The target, a PqqD family peptide modification chaperone from Raineyella, poses a problem of mixed chemistry: its site sets hydrophobic side chains beside charged ones. A nanobody must cover the former without leaving the latter buried and unpaired. All structures and outcomes here are computed predictions, not measurements.

Target sequence: MNVGSDAKENPSCEQLGYRLADGVGAVEVDGIFYVAPVPQGPIRILAGSAAVIWRELITDGSAGTLADRVAGSVGVDVAEVRASVRMFIDELLRDGLLTRR

Starting nanobody: QVQLVESGGGSVQAGGSLRLSCAASGTVSIIRVVGWFRQAPGKEREGVAALRTRDGTTYYADSVKGRFTVSLDNAKNTVYLQMNSLKPEDTALYYCAAEQFSPFGVLIPENYPYWGQGTQVTVSA

Backbone model:
């Protein structure tokens, strides 16, 4: 009965986005995020521009819109932040604070 | 978790040179950017130079380009600021700061969670 092409285009893993890695805790105090692997690992302090990116990321982990949301939050053209956002995400992945979902 | 100690400040005549040092200790492996900042009396703290530890990329405020050079000695966990052709307007308290990630705005003080105590640089005419 279900004949035809009704498959929807699925995003790639990168388009699906990011989430906090297993065993990582995070708290926010006065706009600053304190992020650490539990039970051991150095606490990473995300202030200023790092806090801006982190806040957008944890609010909506979608990779395809992250740079646009960050640019909107700080009032600049996305071209001015795209590379920095990508680099920050790569650092979080490398440091085991973030994982692809 | 990170401590930063500046040294090398002092007094010098205009046209002279100084080299500042920023020695890092503690959990230094989490440092991704080291920045130099300065504050003259009655002014806001401003970015001077910065260095990304992973690839060595450097950044300079326009007012110091061509005169100041930032560098890293990984073996000593020390970042240097070589200041040449000093001018009276370079007179300030100079701070070293460290950031755990490399986001945008590496010369913006609000992005840095770790700070040294500062070292005074005075340039006389």
């Amino acid at each position: 009965m279900n004949v035809g092409s009704d498959a929807k285009e699925n995003p790639s893993c990168e388009q699906l986005g990011y989430r906090l890695a297993d065993g990582v805790g995070a708290v926010e105090v006065d706009g600053i995020f304190y992020v650490a692997p539990v039970p051991q690992g150095p606490i990473r302090i995300l202030a200023g521009s790092a806090a801006v990116i982190w806040r957008e990321l944890i609010t909506d982990g979608s990779a395809g819109t992250l740079a646009d949301r960050v640019a909107g939050s700080v009032g600049v053209d996305v071209a001015e932040v795209r590379a920095s956002v990508r680099m920050f995400i790569d650092e979080l992945l490398r440091d085991g604070l973030l994982t692809r979902r | 978790q990170v401590q930063l100690v500046e040294s090398g400040g002092g007094s010098v005549q205009a046209g002279g040179s100084l080299r500042l040092s920023c020695a890092a200790s503690g959990t230094v492996s989490i440092i991704r950017v080291v920045g130099w900042f300065r504050q003259a009396p009655g002014k806001e703290r401003e970015g001077v130079a910065a260095l990304r530890t992973r690839d060595g990329t450097t950044y300079y405020a326009d007012s110091v380009k061509g005169r100041f050079t930032v560098s890293l000695d990984n073996a000593k966990n020390t970042v240097y600021l070589q200041m040449n052709s000093l001018k009276p307007e370079d007179t300030a308290l100079y701070y070293c700061a460290a950031e755990q990630f490399s986001p945008f705005g590496v010369l913006i003080p609000e992005n840095y969670p770790y700070w040294g105590q500062g070292t005074q640089v005075t340039v006389s005419a």

Numbering is sequential along each chain, with no antibody scheme. Every mutation is made in the running best, initially the starting nanobody.

## Design 1: position 111

Q: In CDR3, Asn111 hydrogen-bonds to the backbone of target Ser49. What does Asn111Gln do?

A: Predicted binding is reduced. Glutamine keeps that bond, adds another to Ser49 and touches target Gly48, so the contacts do not explain the loss.

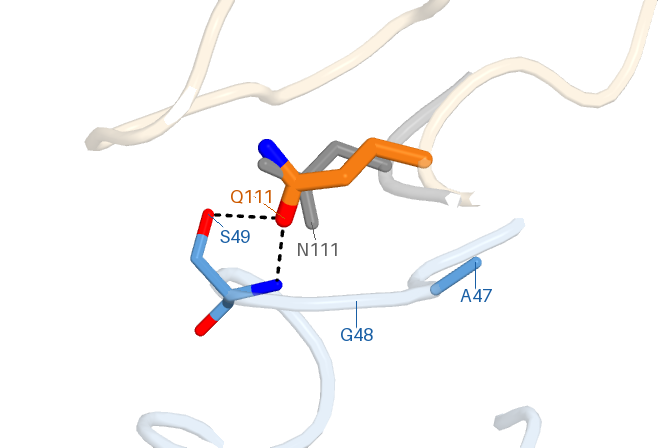
Asn111Gln near target Ala47, Gly48 and Ser49, with the old side chain gray, the new orange and the target blue. Dashes in these pictures mark polar contacts in a single prediction; the text counts only contacts that most of the models share.

## Design 2: positions 30 and 101

Q: Ile30 in CDR1 touches target Pro42 and Arg44, while Phe101 in CDR3 lies among target Arg44, Leu46, Phe88, Glu91 and Leu92. How does Ile30Arg/Phe101Lys fare?

A: It is far inferior by the score and cannot be placed reliably. Both new positive charges may clash with target Arg44, though neither is tested alone.

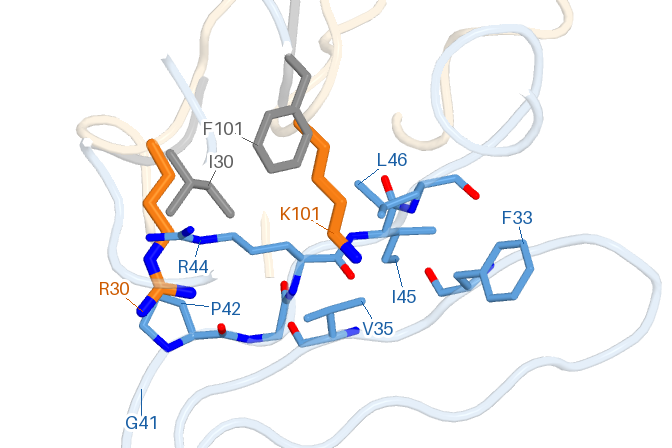
Ile30Arg/Phe101Lys overlaid on the earlier pose, near target Pro42, Arg44 and Leu46.

## Design 3: position 101

Q: What if Phe101Tyr adds a hydroxyl to the ring beside target Leu46 and Phe88?

A: Predicted binding is essentially unchanged. Tyrosine keeps the packing and hydrogen-bonds to target Arg44 and Asp95, perhaps just repaying the hydroxyl's removal from water.

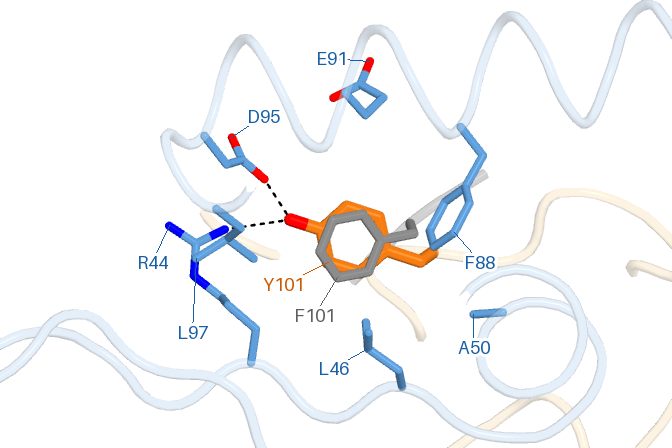
Phe101Tyr among target Arg44, Leu46, Phe88 and Asp95.

## Design 4: positions 103 and 108

Q: In CDR3, Pro103 rests against target Ser49 and Ala50, and Ile108 has no stable contact. What follows from Pro103Ala/Ile108Asp?

A: Predicted binding is improved, making this the running best. Ala103 keeps proline's contacts, Asp108 gains none, and binder Asn111 adds a hydrogen bond to target Ser49. The loop may settle better, through either mutation.

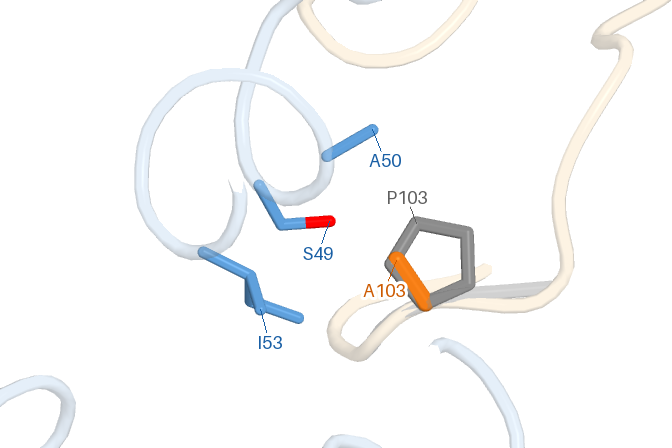
Pro103Ala beside target Ser49, Ala50 and Ile53.

## Design 5: position 104

Q: Phe104 in CDR3 bonds through its backbone to target Ser49 and nestles among Ile53, Val70, Val81 and Ser84. What does Phe104Thr do?

A: The predicted effect is strongly negative. Threonine only grazes target Ser49 and Ser84, probably leaving a hydrophobic pocket empty.

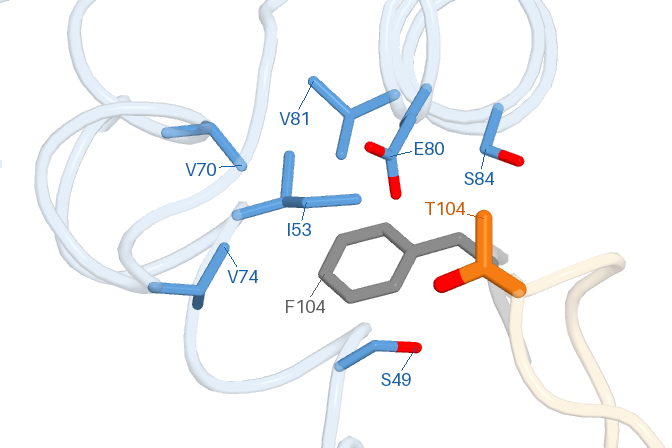
Phe104Thr with target Ser49, Ile53, Val70, Val81 and Ser84.

## Design 6: position 34

Q: Val34 in CDR1 has no lasting target contact. Does Val34Met matter?

A: The score hardly moves. Methionine likewise finds no partner on the target.

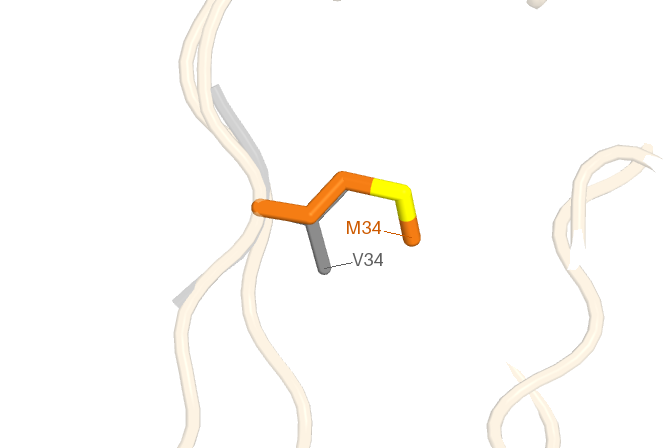
Val34Met, with no target residue close enough to draw.

## Design 7: position 99

Q: Glu99 in CDR3 also lacks a stable target contact. What about Glu99Asn?

A: This design is far more likely to bind, by the model, and becomes the running best. Contacts do not explain it: Asn99 makes none, and some are lost elsewhere. Removing the charge might favor the loop's bound shape.

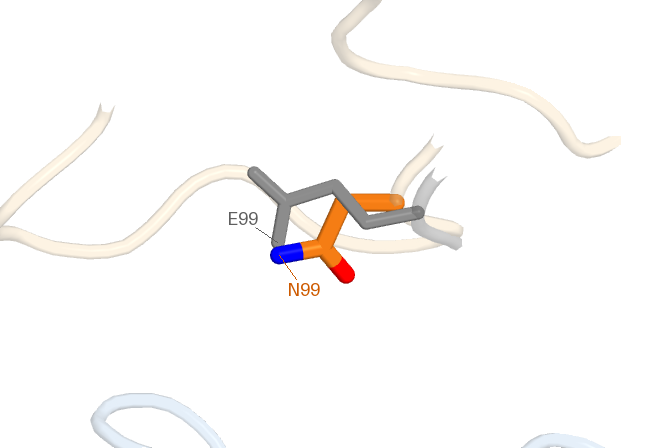
Glu99Asn, with no target residue in range.

## Design 8: positions 101 and 104

Q: Phe101 sits by target Leu46, Phe88 and Leu92, and Phe104 by target Ile53 and several valines. How does Phe101Gln/Phe104His compare?

A: Predicted binding is greatly reduced, and the binder's placement becomes uncertain. Polar groups probably suit these hydrophobic patches poorly, though the two effects cannot be separated.

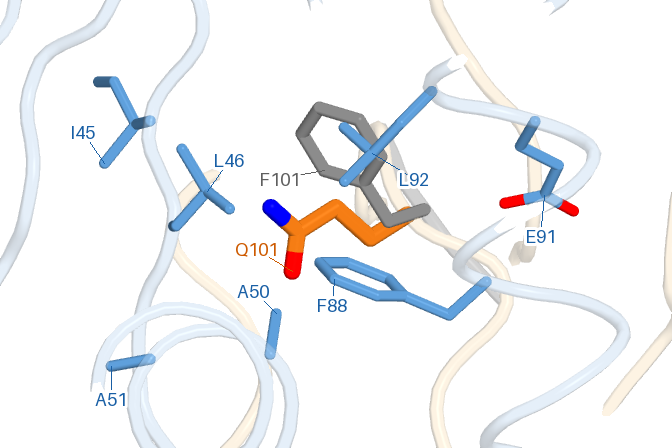
Phe101Gln overlaid on the earlier pose, near target Leu46, Phe88 and Leu92.

## Design 9: position 30

Q: Ile30 now touches only target Arg44. What does Ile30Phe bring?

A: It is superior by the score and is carried forward. Phe30 meets target Arg44 and Asp95, while binder Gln100 trades a hydrogen bond to target Ile45's backbone for one to Arg44. A side chain without isoleucine's early branch may fit more easily.

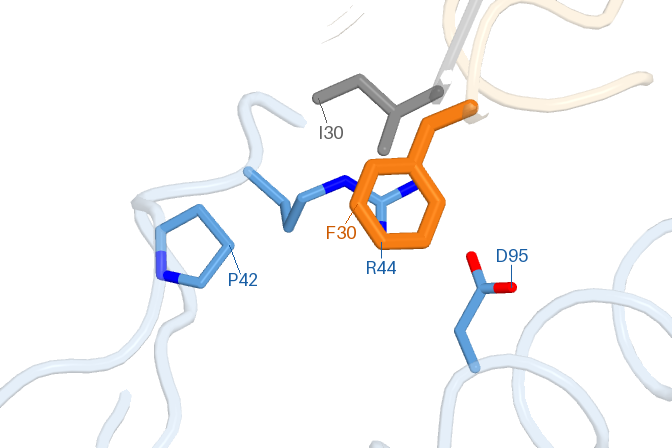
Ile30Phe beside target Pro42, Arg44 and Asp95.

## Design 10: positions 32 and 54

Q: Arg32 in CDR1 forms a salt bridge with target Asp95, and Arg54 in CDR2 with target Asp90, each near a target arginine. What does Arg32Tyr/Arg54Leu do?

A: The predicted effect is large and negative. Tyr32 hydrogen-bonds to target Asp95, and Leu54 merely brushes target Arg94. Losing both salt bridges together is a plausible cause.

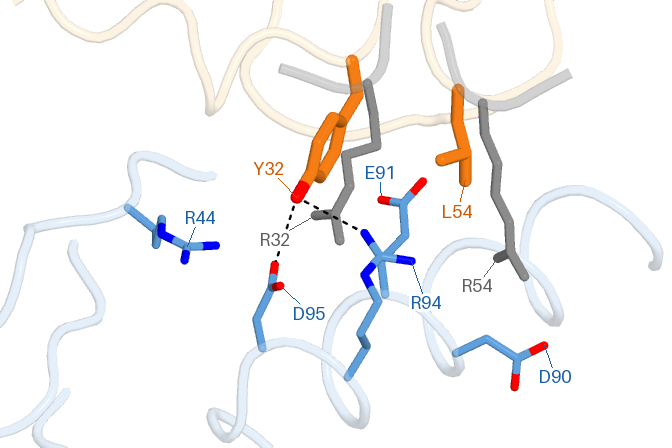
Arg32Tyr/Arg54Leu near target Asp90, Arg94 and Asp95.

## Design 11: position 102

Q: Ser102 in CDR3 touches target Met87 and hydrogen-bonds to target Glu91 through both backbone and hydroxyl. How does Ser102Leu fare?

A: It is much less likely to bind, by the model. Leucine still meets Met87 but loses the bonds to Glu91, which new salt bridges from binder Arg32 and Arg54 apparently cannot replace.

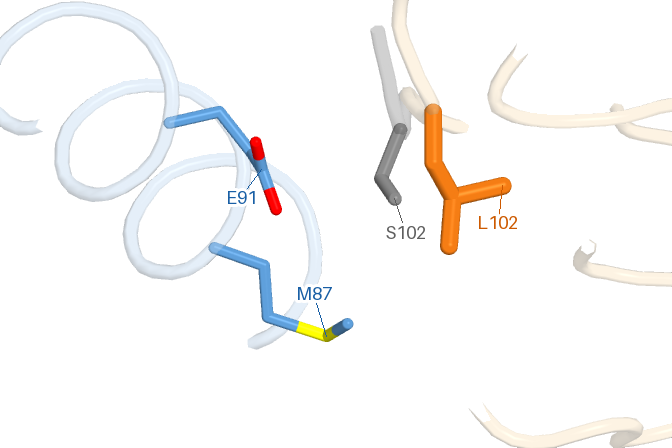
Ser102Leu beside target Met87 and Glu91.

## Design 12: position 30

Q: Phe30 lies against target Arg44 and Asp95. What does Phe30Tyr change?

A: The predicted effect is about neutral. Tyrosine keeps the same partners, and its hydroxyl seems to add nothing.

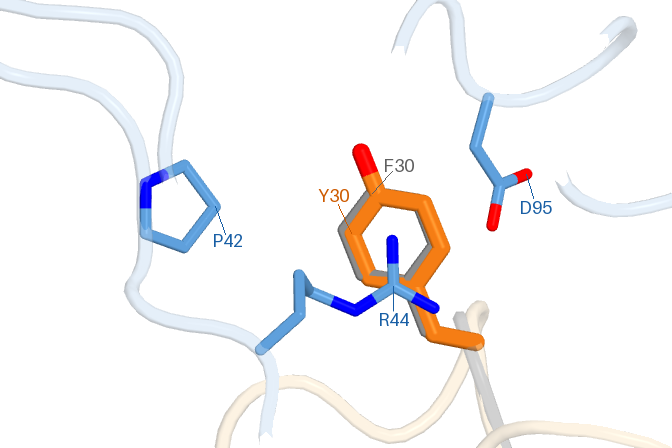
Phe30Tyr near target Pro42, Arg44 and Asp95.

## Design 13: position 54

Q: Arg54 pairs with target Asp90 but lies close to target Arg94. What happens with Arg54Tyr?

A: The designs score about level. Tyrosine leans on target Met87 instead, and that packing, with less repulsion, may offset the lost salt bridge.

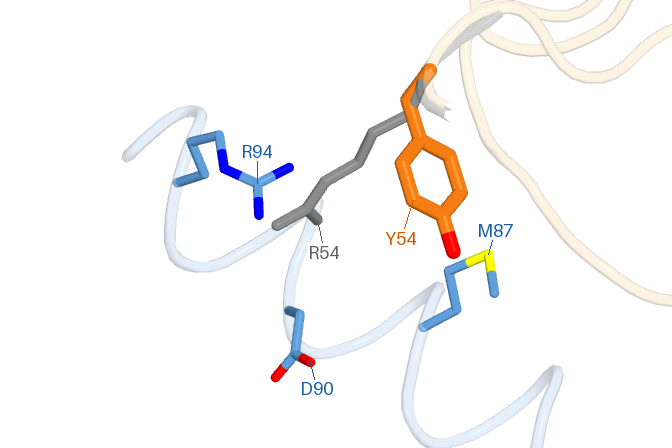
Arg54Tyr with target Met87, Asp90 and Arg94.

## Design 14: position 30

Q: What if Phe30Leu removes the ring that touches target Arg44 and Asp95?

A: Predicted binding is roughly unchanged. Leucine reaches only Arg44, suggesting that neither the ring nor its Asp95 contact is essential.

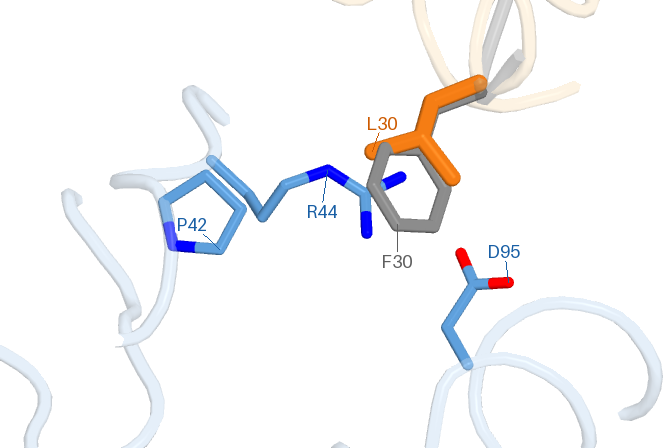
Phe30Leu near target Pro42, Arg44 and Asp95.

## Design 15: position 114

Q: Tyr114 in CDR3 covers Ile45 on a target strand. How does Tyr114Asp compare?

A: It is inferior by the score. Aspartate holds no stable contact, probably being too short and polar to cover isoleucine.

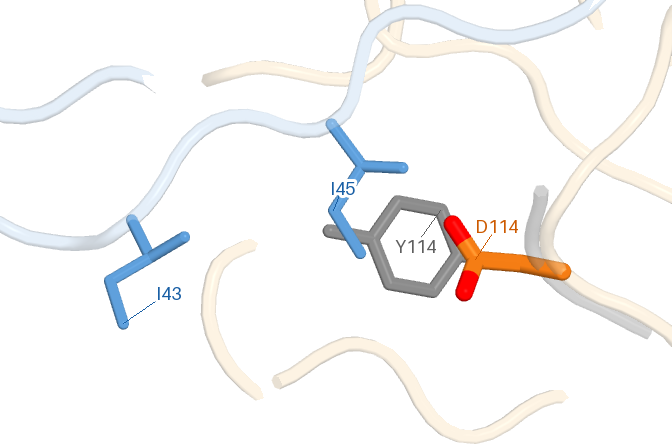
Tyr114Asp beside target Ile43 and Ile45.

## Design 16: position 28

Q: Val28 in CDR1 makes no persistent target contact. What does Val28Ile do?

A: Predicted binding stays about the same. The larger side chain does not engage the target either.

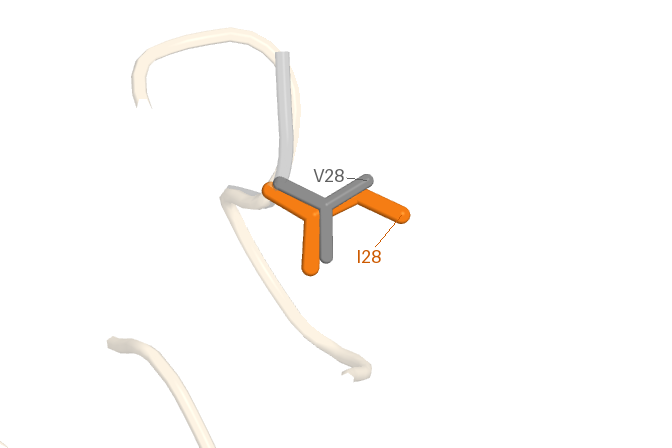
Val28Ile, with no target residue near enough to show.

## Design 17: position 100

Q: Gln100 in CDR3 touches and hydrogen-bonds to target Arg44. What comes of Gln100Glu?

A: The score is little changed. Glutamate forms a salt bridge with Arg44, perhaps worth no more than the hydrogen bond it replaces.

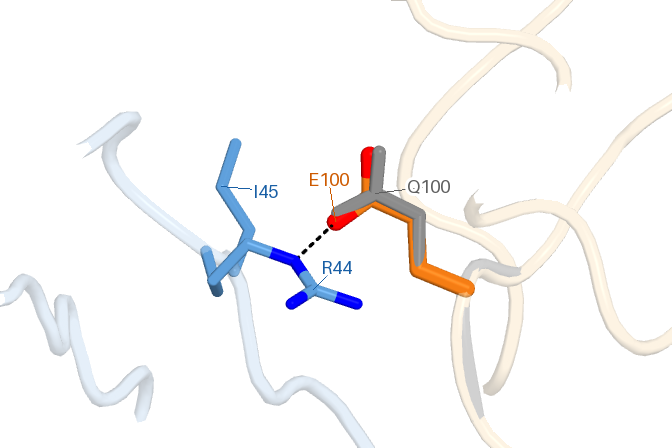
Gln100Glu beside target Arg44 and Ile45.

## Design 18: positions 32 and 111

Q: Arg32 touches target Glu91 and pairs with target Asp95, while Asn111 bonds to target Ser49's backbone. How does Arg32Lys/Asn111Val fare?

A: The predicted effect is negative. Lys32 loses the salt bridge, and Val111 only skims target Ala47, Gly48 and Ser49, without the hydrogen bond. Either loss could be responsible.

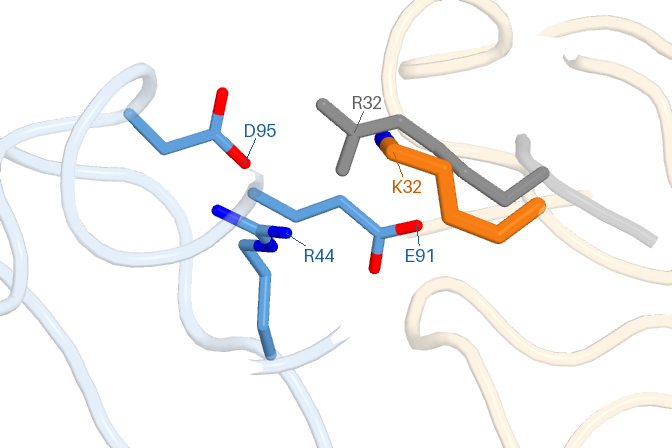
Arg32Lys near target Arg44, Glu91 and Asp95.

## What this target wants

The best design carries Ile30Phe/Glu99Asn/Pro103Ala/Ile108Asp. It is far superior to the start by the score, with a confidently predicted interface.

Final sequence: QVQLVESGGGSVQAGGSLRLSCAASGTVSFIRVVGWFRQAPGKEREGVAALRTRDGTTYYADSVKGRFTVSLDNAKNTVYLQMNSLKPEDTALYYCAANQFSAFGVLDPENYPYWGQGTQVTVSA

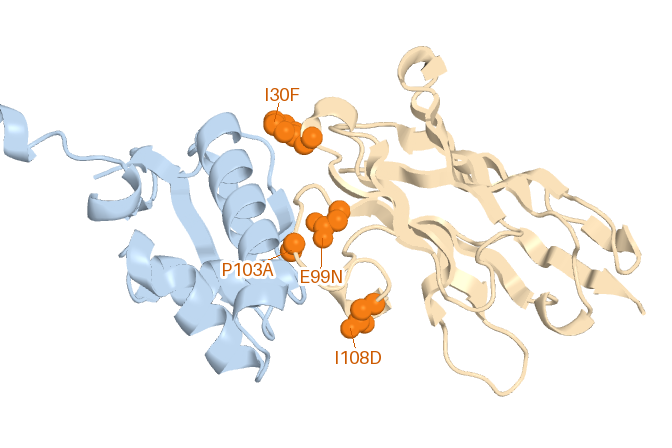
The final complex, with the target pale blue, the binder pale orange and the mutated side chains as orange spheres.

The predictions favor two aromatic anchors in CDR3: phenylalanine or tyrosine at 101 against target Leu46, Phe88 and Leu92, and phenylalanine at 104 among target Ile53, Val70, Val74 and Val81. Around them, they favor binder Ser102 bonding to target Glu91, binder Asn111 bonding to target Ser49, and binder Tyr114 covering target Ile45. Binder Arg32 opposite target Asp95 also looks useful, though it is only changed alongside other mutations.

At binder position 30, phenylalanine, tyrosine and leucine score alike beside target Arg44. The model much prefers asparagine to glutamate at 99, despite no direct contact, and favors Ala103 with Asp108 as a pair. The single mutations tried at 28, 34, 54 and 100 make little difference.

The predictions argue against small or strongly polar residues at the anchors, leucine at 102, glutamine at 111 and aspartate at 114. Extra hydrogen bonds or salt bridges alone do not ensure better predicted binding.